A binder for the UPAR/Ly6 domain of mouse CD59B glycoprotein faces a chemically mixed site. A short helix, several strands and their loops place hydrophobic side chains beside charges and exposed backbone. The problem for an antibody Fv is to cover the nonpolar surface while giving partners to the polar groups it shields from water.

Target sequence: LKCYNCLDPVSSCKINTTCSPNLDSCLYAVAGRQVYQQCWKLSDCNSNYIMSRLDVAGIQSKCCQWDLCNKNLDGLEEPNNAET

Starting Fv: VH: EVQLVESGGGLVQPGGSLRLSCAASGFTFSNKKMNWVRQAPGKGLEWVGEIRTILLIYTTHYAESVKGRFTISRDDSKNSLYLQMNSLKTEDTAVYYCARLRAGVYLPPDDPDNEAPWGQGTTVTVSS VL: DIVMTQTPLSLSVTPGQPASISCKSSQSLLYRNGNPFLNWVLQKPGQSPQRLIYEVSKRASGVPDRFSGSGSGTDFTLKISRVEAEDVGVYYCMQLYGYYTFGQGTKLEIK

Predicted starting complex, target first:
């Protein structure tokens, strides 16, 4: 599984990575102006756990399970051949 | 008891350097974002910068007034936060606080990890 | 940077009377689900700052219910229903929506 992996809240994330085998989803989370995109475990995709791990409050988040799907909060794409 | 204790303040000449330390106890330091805040004599509070956790690769952010001169670091094995201050100016004279600043609460009410502690502060004086 | 503007900058109050402090942000702090990123911090004389109110209106642990916060968007208010002698100090609003910034502070004194 490949995910966008921008751990610093910069605008326009273009960095991606192949997730470790135990990370079966991509996370997109936003808190105010800060955006978090990274590999994530789907079973841990709940707001309280995400807030605890990132040490932020007031998040909106989604997890998804196809390559590069964590581009934005409402633009989950079907599997395709998009490049990083 | 949740506690933050700053140290390393003192008198330094303009252009000099100083390193501040902050010792944390009573909470899980390694997974908390940490901040430095300063207060010039007779003035209000000014955010200096933040450092994220290892999950976010210790990413740092700074106020424009200190960017390029100050560096925040942490040592999670020692529960310690640091502020390296270089090229100091007289306007950097202030009490410096380490603090956990939080937007809200996401844990049970009595959890120590809900606390937003401030240290007692350490004084930095930059003068010739 | 998001500028936080407090009014008044100084307030002198007779014990038992109400007090009100305004805080305005240079841009909206509204977020989805209405969770504004605004806190109030109190610095009592000779002490370190401490969190008083978080998420606009929620009191921190140990804060008396005579303190209340309200507002949304760009306009926020801290109210003390009956000022006590122990309430003296400097009150700061702060935003956590972007890079953190504080208001100028409002000094509360007893008449």
């Amino acid at each position: 599984l490949k995910c966008y992996n921008c751990l610093d809240p910069v605008s326009s994330c273009k960095i991606n990575t192949t997730c470790s085998p135990n990370l079966d989803s991509c996370l997109y989370a936003v808190a105010g102006r800060q955006v978090y995109q990274q590999c994530w475990k789907l079973s841990d995709c709940n707001s309280n756990y995400i807030m605890s791990r990132l040490d932020v409050a007031g998040i909106q988040s989604k997890c998804c399970q196809w390559d590069l799907c964590n581009k934005n909060l409402d633009g989950l794409e079907e599997p395709n051949n998009a490049e990083t | 008891e949740v506690q933050l204790v700053e140290s390393g303040g003192g008198l330094v000449q303009p252009g000099g350097s100083l390193r501040l330390s902050c010792a944390a106890s009573g909470f899980t330091f390694s997974n908390k974002k940490m901040n430095w805040v300063r207060q010039a004599p007779g003035k209000g509070l000014e955010w200096v910068g933040e450092i994220r956790t290892i999950l976010l690769i210790y990413t740092t952010h700074y106020a424009e007034s200190v960017k390029g001169r100050f560096t925040i670091s942490r040592d999670d094995s020692k529960n310690s936060l640091y502020l390296q201050m270089n090229s100091l100016k007289t306007e950097d004279t202030a009490v410096y606080y380490c603090a956990r600043l939080r937007a809200g609460v996401y844990l049970p009410p009595d959890d120590p990890d809900n606390e937003a502690p401030w240290g007692q502060g350490t004084t930095v004086t930059v003068s010739s | 940077d998001i500028v936080m503007t407090q009014t008044p900058l100084s307030l002198s109050v007779t014990p038992g009377q109400p007090a009100s402090i305004s805080c305005k942000s240079s841009q909206s702090l509204l977020y989805r689900n209405g969770n504004p990123f605004l806190n109030w911090v109190l610095q009592k004389p000779g002490q370190s700052p401490q969190r008083l109110i978080y998420e606009v209106s929620k009191r921190a642990s140990g804060v008396p219910d005579r303190f209340s916060g309200s507002g949304s968007g760009t306009d926020f208010t801290l109210k003390i229903s009956r000022v006590e002698a122990e309430d003296v100090g400097v009150y700061y609003c702060m935003q956590l929506y972007g890079y953190y910034t504080f208001g100028q502070g409002t000094k509360l004194e007893i008449k």

All structures and rankings in this series of variants come from calculation, and none has been measured in the laboratory. Binder residues carry the prefix VH or VL, and residues without one belong to the target. Numbering runs sequentially along each chain and follows no antibody scheme.

At the start, CDR-H2 lies against Y36, R53 and L54, VH R100 pairs with D55, and VL covers V30 to R33 and the region around Q60. Each candidate is built from, and compared with, the working design, the highest-ranked variant so far.

## Candidate 1: CDR-H3, L1 and L3

VH V105S, VL Y31D and VL G98D together give a large predicted gain. The aspartate at VL 98 forms a salt bridge with R33, where glycine has no lasting contact. VL D31 trades the tyrosine's packing and its hydrogen bond to the V30 backbone for a hydrogen bond to Q60, while VH S105 just brushes A57. Elsewhere, VH R102 gains a salt bridge with D55. Better charge pairing plausibly contributes, but no single substitution can take the credit. All three enter the working design.

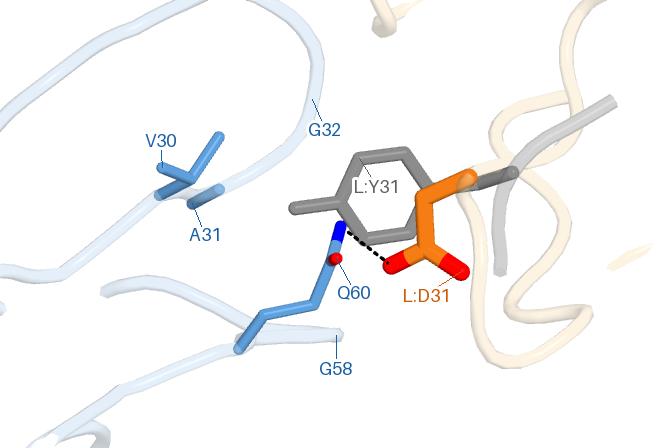
VL Y31D near V30, G58 and Q60, with the old side chain gray, the new one orange and target residues blue. Each close-up shows one of several predicted models, with close polar atoms joined by dashes; the text follows the consensus of the predictions, so the two can differ.

## Candidate 2: CDR-H2, L1 and L3

With VH L55F, VL D31L and VL D98S, the design ranks far lower. The replaced residues contact R53, Q60 and R33, respectively, but the new complex cannot be modelled reliably. Removing both VL carboxylates, and with them a hydrogen bond and a salt bridge, is one possible cause. The working design stands.

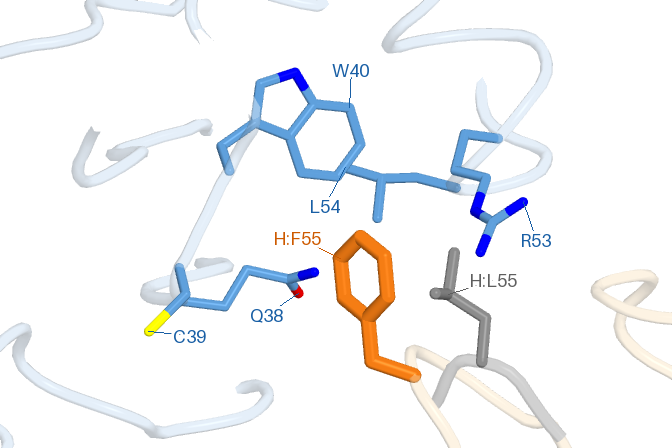
VH L55F with target residues Q38, W40, R53 and L54.

## Candidate 3: VH 106

VH Y106F, in CDR-H3, is predicted to be harmless, leaving the rank about level. Phenylalanine rests against N48 and M51 of the helix just as tyrosine does, suggesting that the hydroxyl adds little here. Tyrosine stays.

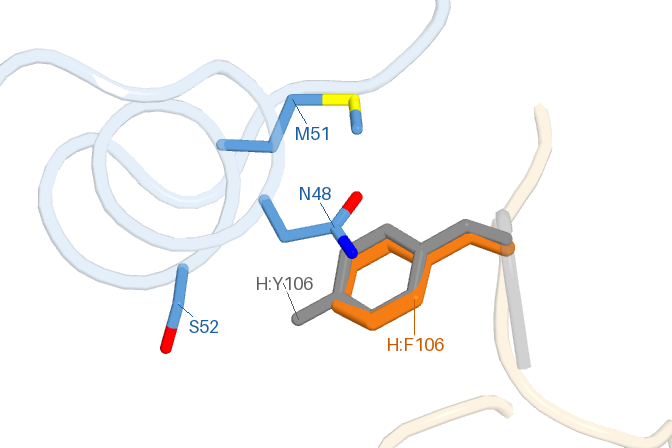
VH Y106F beside N48, M51 and S52.

## Candidate 4: CDR-H2 and H3

Combining VH L55F, VH I57G and VH R102V ranks higher. Leucine at VH 55 reaches only R53, whereas the broader phenylalanine ring also meets W40 and L54. VH 57 has no persistent contact before or after, and VH V102 gives up the salt bridge to D55. Added nonpolar packing may outweigh that loss, although the three effects are not separated. All are carried forward, including VH L55F, which also appears in the low-ranking candidate 2.

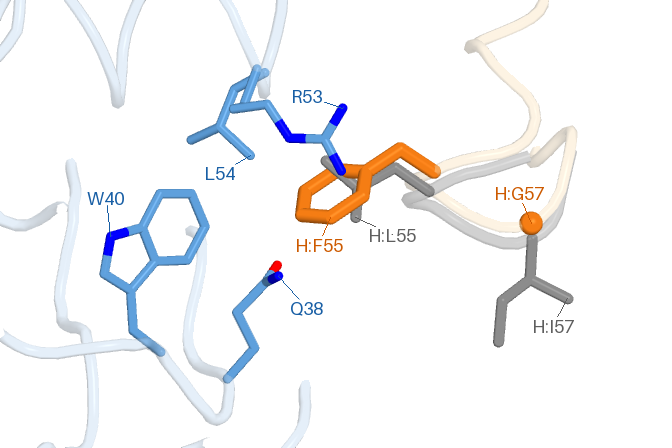
VH L55F and VH I57G, shown with Q38, W40, R53 and L54.

## Candidate 5: CDR-H1, H3 and L3

The rank hardly moves with VH N31E, VH Y106W and VL D98S. VH 31 only grazes D55 in either form. The tyrosine at VH 106 now hydrogen-bonds to D55; tryptophan loses that bond but keeps M51, S52 and V56 and adds N48 and A57. VL S98 still touches R33, without the salt bridge. The changes may offset one another, or each may be small. None is kept.

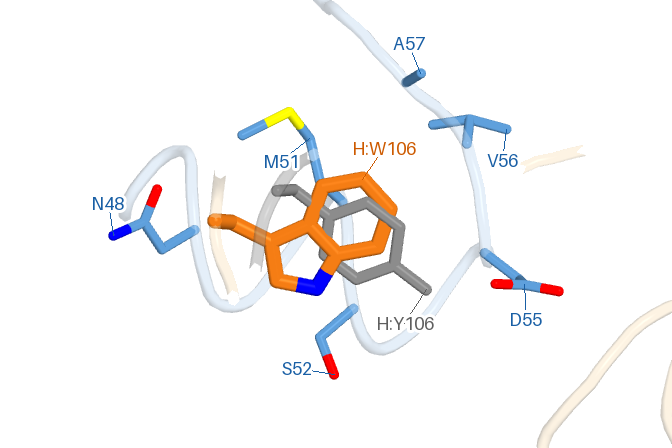
VH Y106W among N48, M51, S52, D55, V56 and A57.

## Candidate 6: The VH loops

A large predicted loss follows VH K33Y, VH F55E and VH Y106L. The original residues engage D55, W40 and the helix, and the variant's placement is too uncertain to assign new contacts. A carboxylate would probably suit the nonpolar W40 and L54 poorly, but either accompanying substitution could also be responsible. All three are dropped.

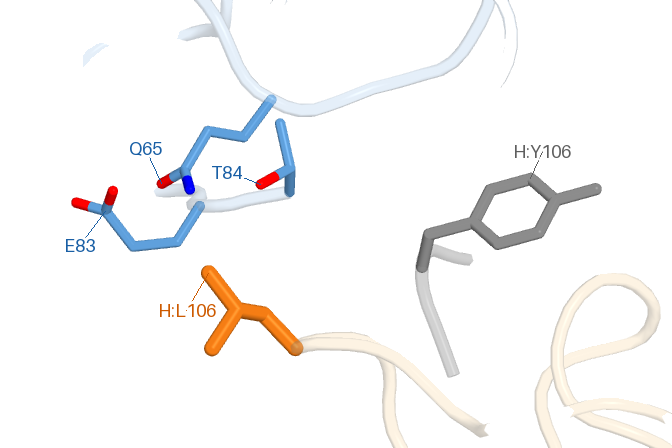
VH Y106L, with the old binder laid onto the new pose and Q65, E83 and T84 drawn.

## Candidate 7: CDR-H1, H3 and L1

VH K32N, VH Y106V and VL R32K are predicted to be very harmful together. Beforehand, VH K32 skims D55, VH Y106 covers part of the helix and VL R32 pairs with D74. Afterward, no dependable binding geometry emerges. As in candidate 6, VH 106 loses its aromatic ring, which suggests, without proving, that a smaller aliphatic group is a poor replacement. The working design is unchanged.

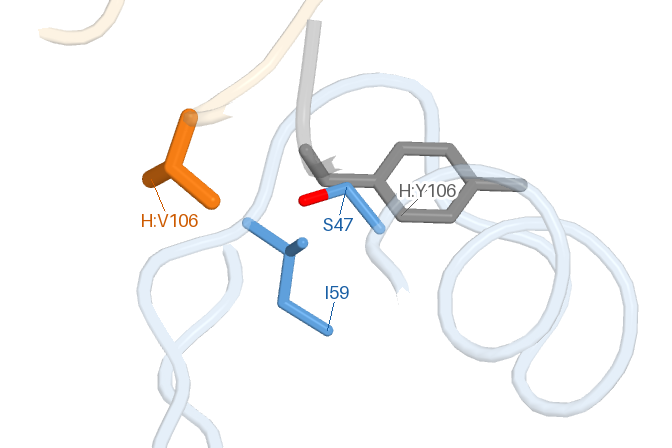
VH Y106V, with the old binder superimposed on the new pose and S47 and I59 drawn.

## Candidate 8: VL 96

VL L96H, in CDR-L3, brings a slight predicted gain. Histidine makes a glancing contact with A57, where leucine has no consistent partner. Elsewhere, VL R32 gains packing and a backbone hydrogen bond with Q60, and VH K33 regains a bond to the D55 backbone. The benefit may therefore be indirect, through small adjustments of the loops. The histidine joins the working design.

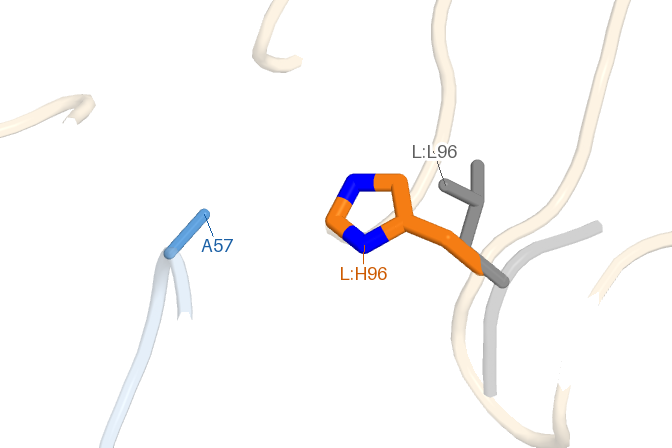
VL L96H next to A57.

## Candidate 9: CDR-H1, H3 and L1

The set VH N31E, VH P108S and VL R32Y ranks about the same. VH 31 remains at the fringe of D55, and VH 108 stays off the target. VL Y32 gives up the arginine's Q60 contacts and D74 salt bridge and leans on E77 instead, so that salt bridge appears replaceable. The set is not adopted.

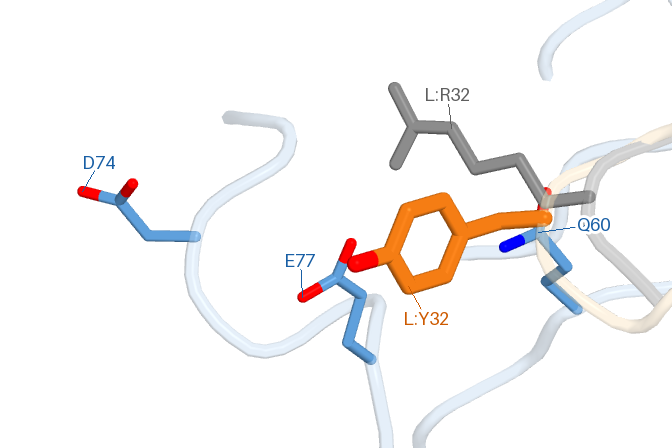
VL R32Y with Q60, D74 and E77.

## Candidate 10: VL 97

VL Y97W is predicted to be neutral. Both rings lie against G32 and R33, and both residues form the same main-chain hydrogen bond with R33. Such a bond needs no particular side chain, and the larger ring finds no additional partner. Tyrosine is retained.

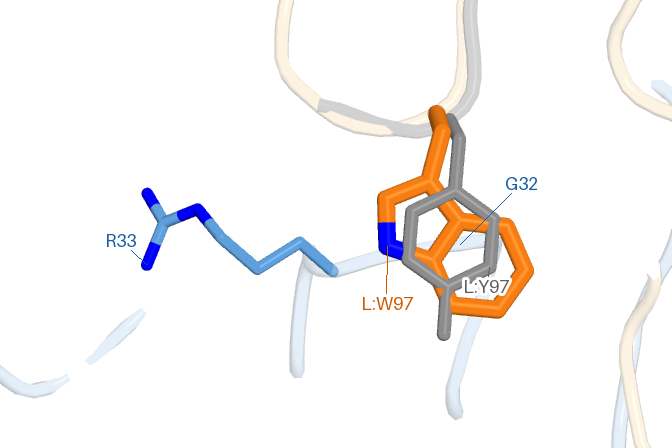
VL Y97W against G32 and R33.

## Candidate 11: CDR-H3, L1 and L3

Introducing VH Y106D, VL R32Y and VL Y99H produces a large predicted loss. VH Y106 at this stage covers N48, M51 and S52 and hydrogen-bonds to S52; aspartate keeps only N48. VL H99 loses the tyrosine's hydrogen bond to D8 and most of its contact with Q34. VL Y32 loses D74 but holds Q60 and adds E78 and P79. Since candidate 9 tolerates VL R32Y, the other two substitutions are likelier causes. None goes forward.

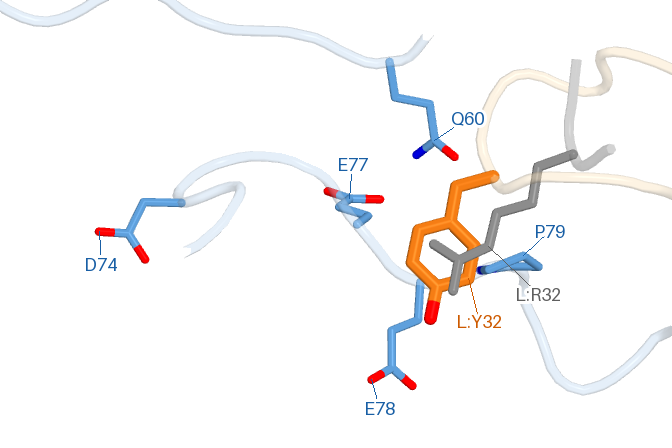
VL R32Y with Q60, D74, E77, E78 and P79.

## Candidate 12: VH 33

VH K33H, in CDR-H1, leaves the rank essentially unchanged. Histidine preserves the packing on D55 and the bond from its own backbone to that residue, while its side chain bonds to the backbone of L54 instead of D55. Nearby, VH R52 exchanges Y36 and L54 for P9 and a salt bridge with D8. This polar network seems to allow alternative arrangements. Lysine remains.

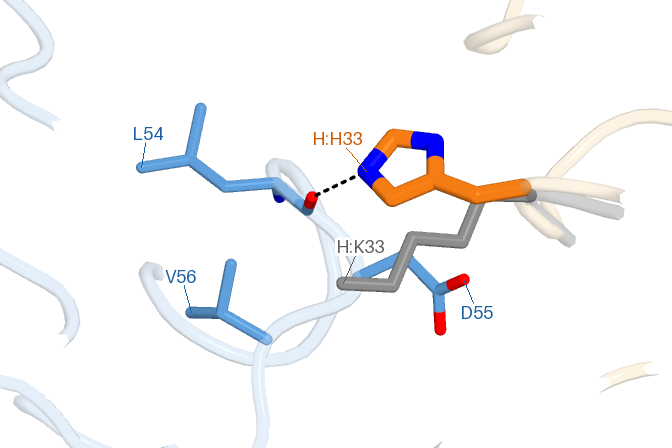
VH K33H beside L54, D55 and V56.

## Candidate 13: CDR-H3, L1 and L3

The variant carrying VH V102P, VL R32Y and VL H96N ranks lower. VH 102 and VL 96 both lose their light contact with A57. VL Y32 packs against Q60 and L76 and bonds to the E78 backbone, in place of pairing with D74. Proline may constrain CDR-H3, and asparagine may undo the histidine's small benefit, but the contacts do not settle the cause. The working design stands.

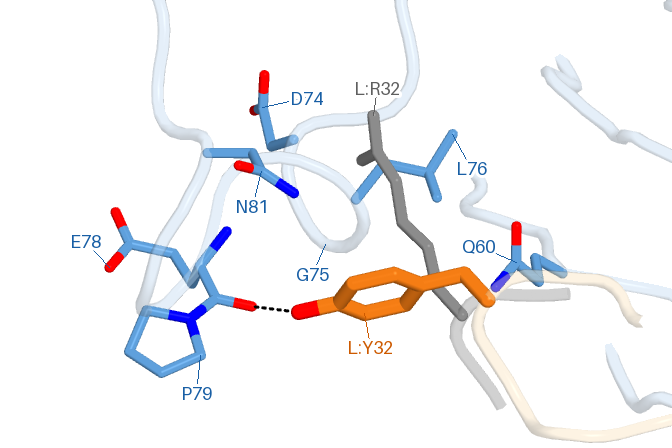
VL R32Y with Q60, D74, L76 and E78.

## Candidate 14: CDR-H1, H3 and L3

VH K33W, VH P108S and VL D98S rank far lower as a group. Tryptophan contacts Y36, L54, D55 and V56, while VH R52 loses Y36 and L54 with no new partner, unlike in candidate 12. VH S108 remains out of contact, and VL S98 loses the R33 salt bridge. Each serine occurs in an earlier neutral candidate, so suspicion falls on the bulky indole displacing VH R52, though a combined effect is possible. All three are discarded.

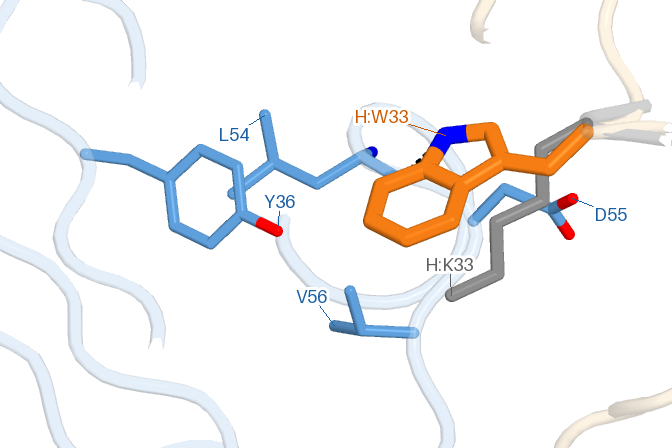
VH K33W among Y36, L54, D55 and V56.

## Candidate 15: CDR-H1, L2 and L3

Neither a predicted gain nor a loss comes from VH N31E, VL V56I and VL D98S. VH 31 still only skirts D55, and VL 56 has no stable contact with either side chain. VL S98 again touches R33 without charge pairing, suggesting that the salt bridge is dispensable in this setting. These substitutions are left out.

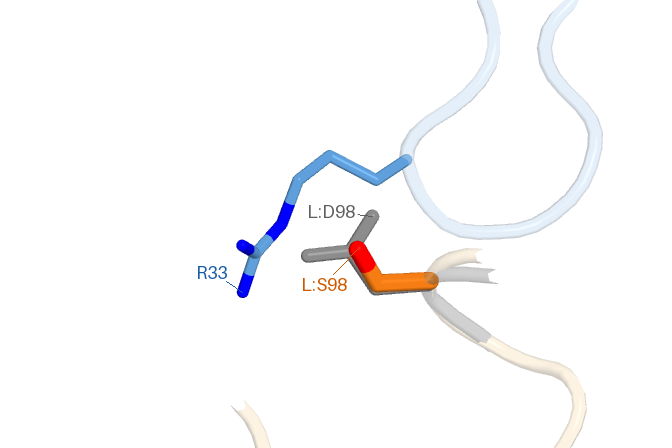
VL D98S beside R33.

## The design and its site

Candidate 8 is the best overall and ranks far higher than the start, with a confidently predicted interface. It carries VH L55F, VH I57G, VH R102V, VH V105S, VL Y31D, VL L96H and VL G98D.

Final Fv: VH: EVQLVESGGGLVQPGGSLRLSCAASGFTFSNKKMNWVRQAPGKGLEWVGEIRTIFLGYTTHYAESVKGRFTISRDDSKNSLYLQMNSLKTEDTAVYYCARLVAGSYLPPDDPDNEAPWGQGTTVTVSS VL: DIVMTQTPLSLSVTPGQPASISCKSSQSLLDRNGNPFLNWVLQKPGQSPQRLIYEVSKRASGVPDRFSGSGSGTDFTLKISRVEAEDVGVYYCMQHYDYYTFGQGTKLEIK

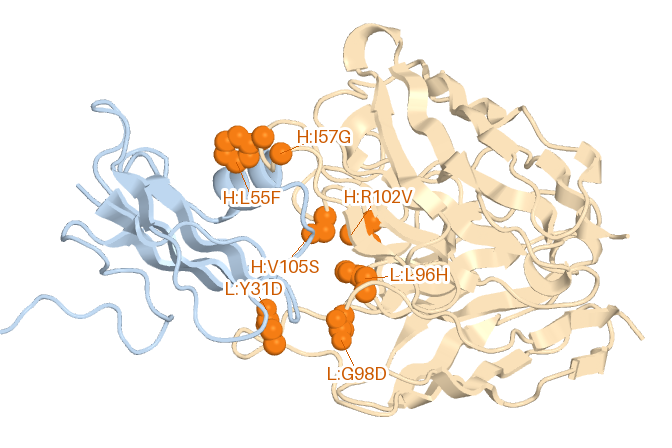
The whole final complex, with the target pale blue, the binder pale orange and side chains that differ from the start as orange spheres.

The predictions favor aromatic coverage of the helix and its surroundings: phenylalanine at VH 55 against W40, R53 and L54, and tyrosine, phenylalanine or probably tryptophan at VH 106 against M51. Beside these rings, they favor a polar network in which VH R100 pairs with D55, VH R52 has room to find partners, and VH 33 is lysine or histidine.

In VL, the favored arrangement places VL F37 and a tyrosine or tryptophan at VL 97 over the G32 loop, with VL Y99 bonded to D8 and polar CDR-L1 residues around Q60. Aspartates at VL 31 and VL 98 belong to the combination with the largest predicted gain, although serine can serve at VL 98. Histidine is slightly preferred to leucine at VL 96.

The predictions disfavor combinations that put a nonaromatic residue at VH 106, a large aromatic at VH 33 or a carboxylate at VH 55, or that remove both of those VL aspartates. Each warning rests on grouped substitutions, so it is less certain for any one alone.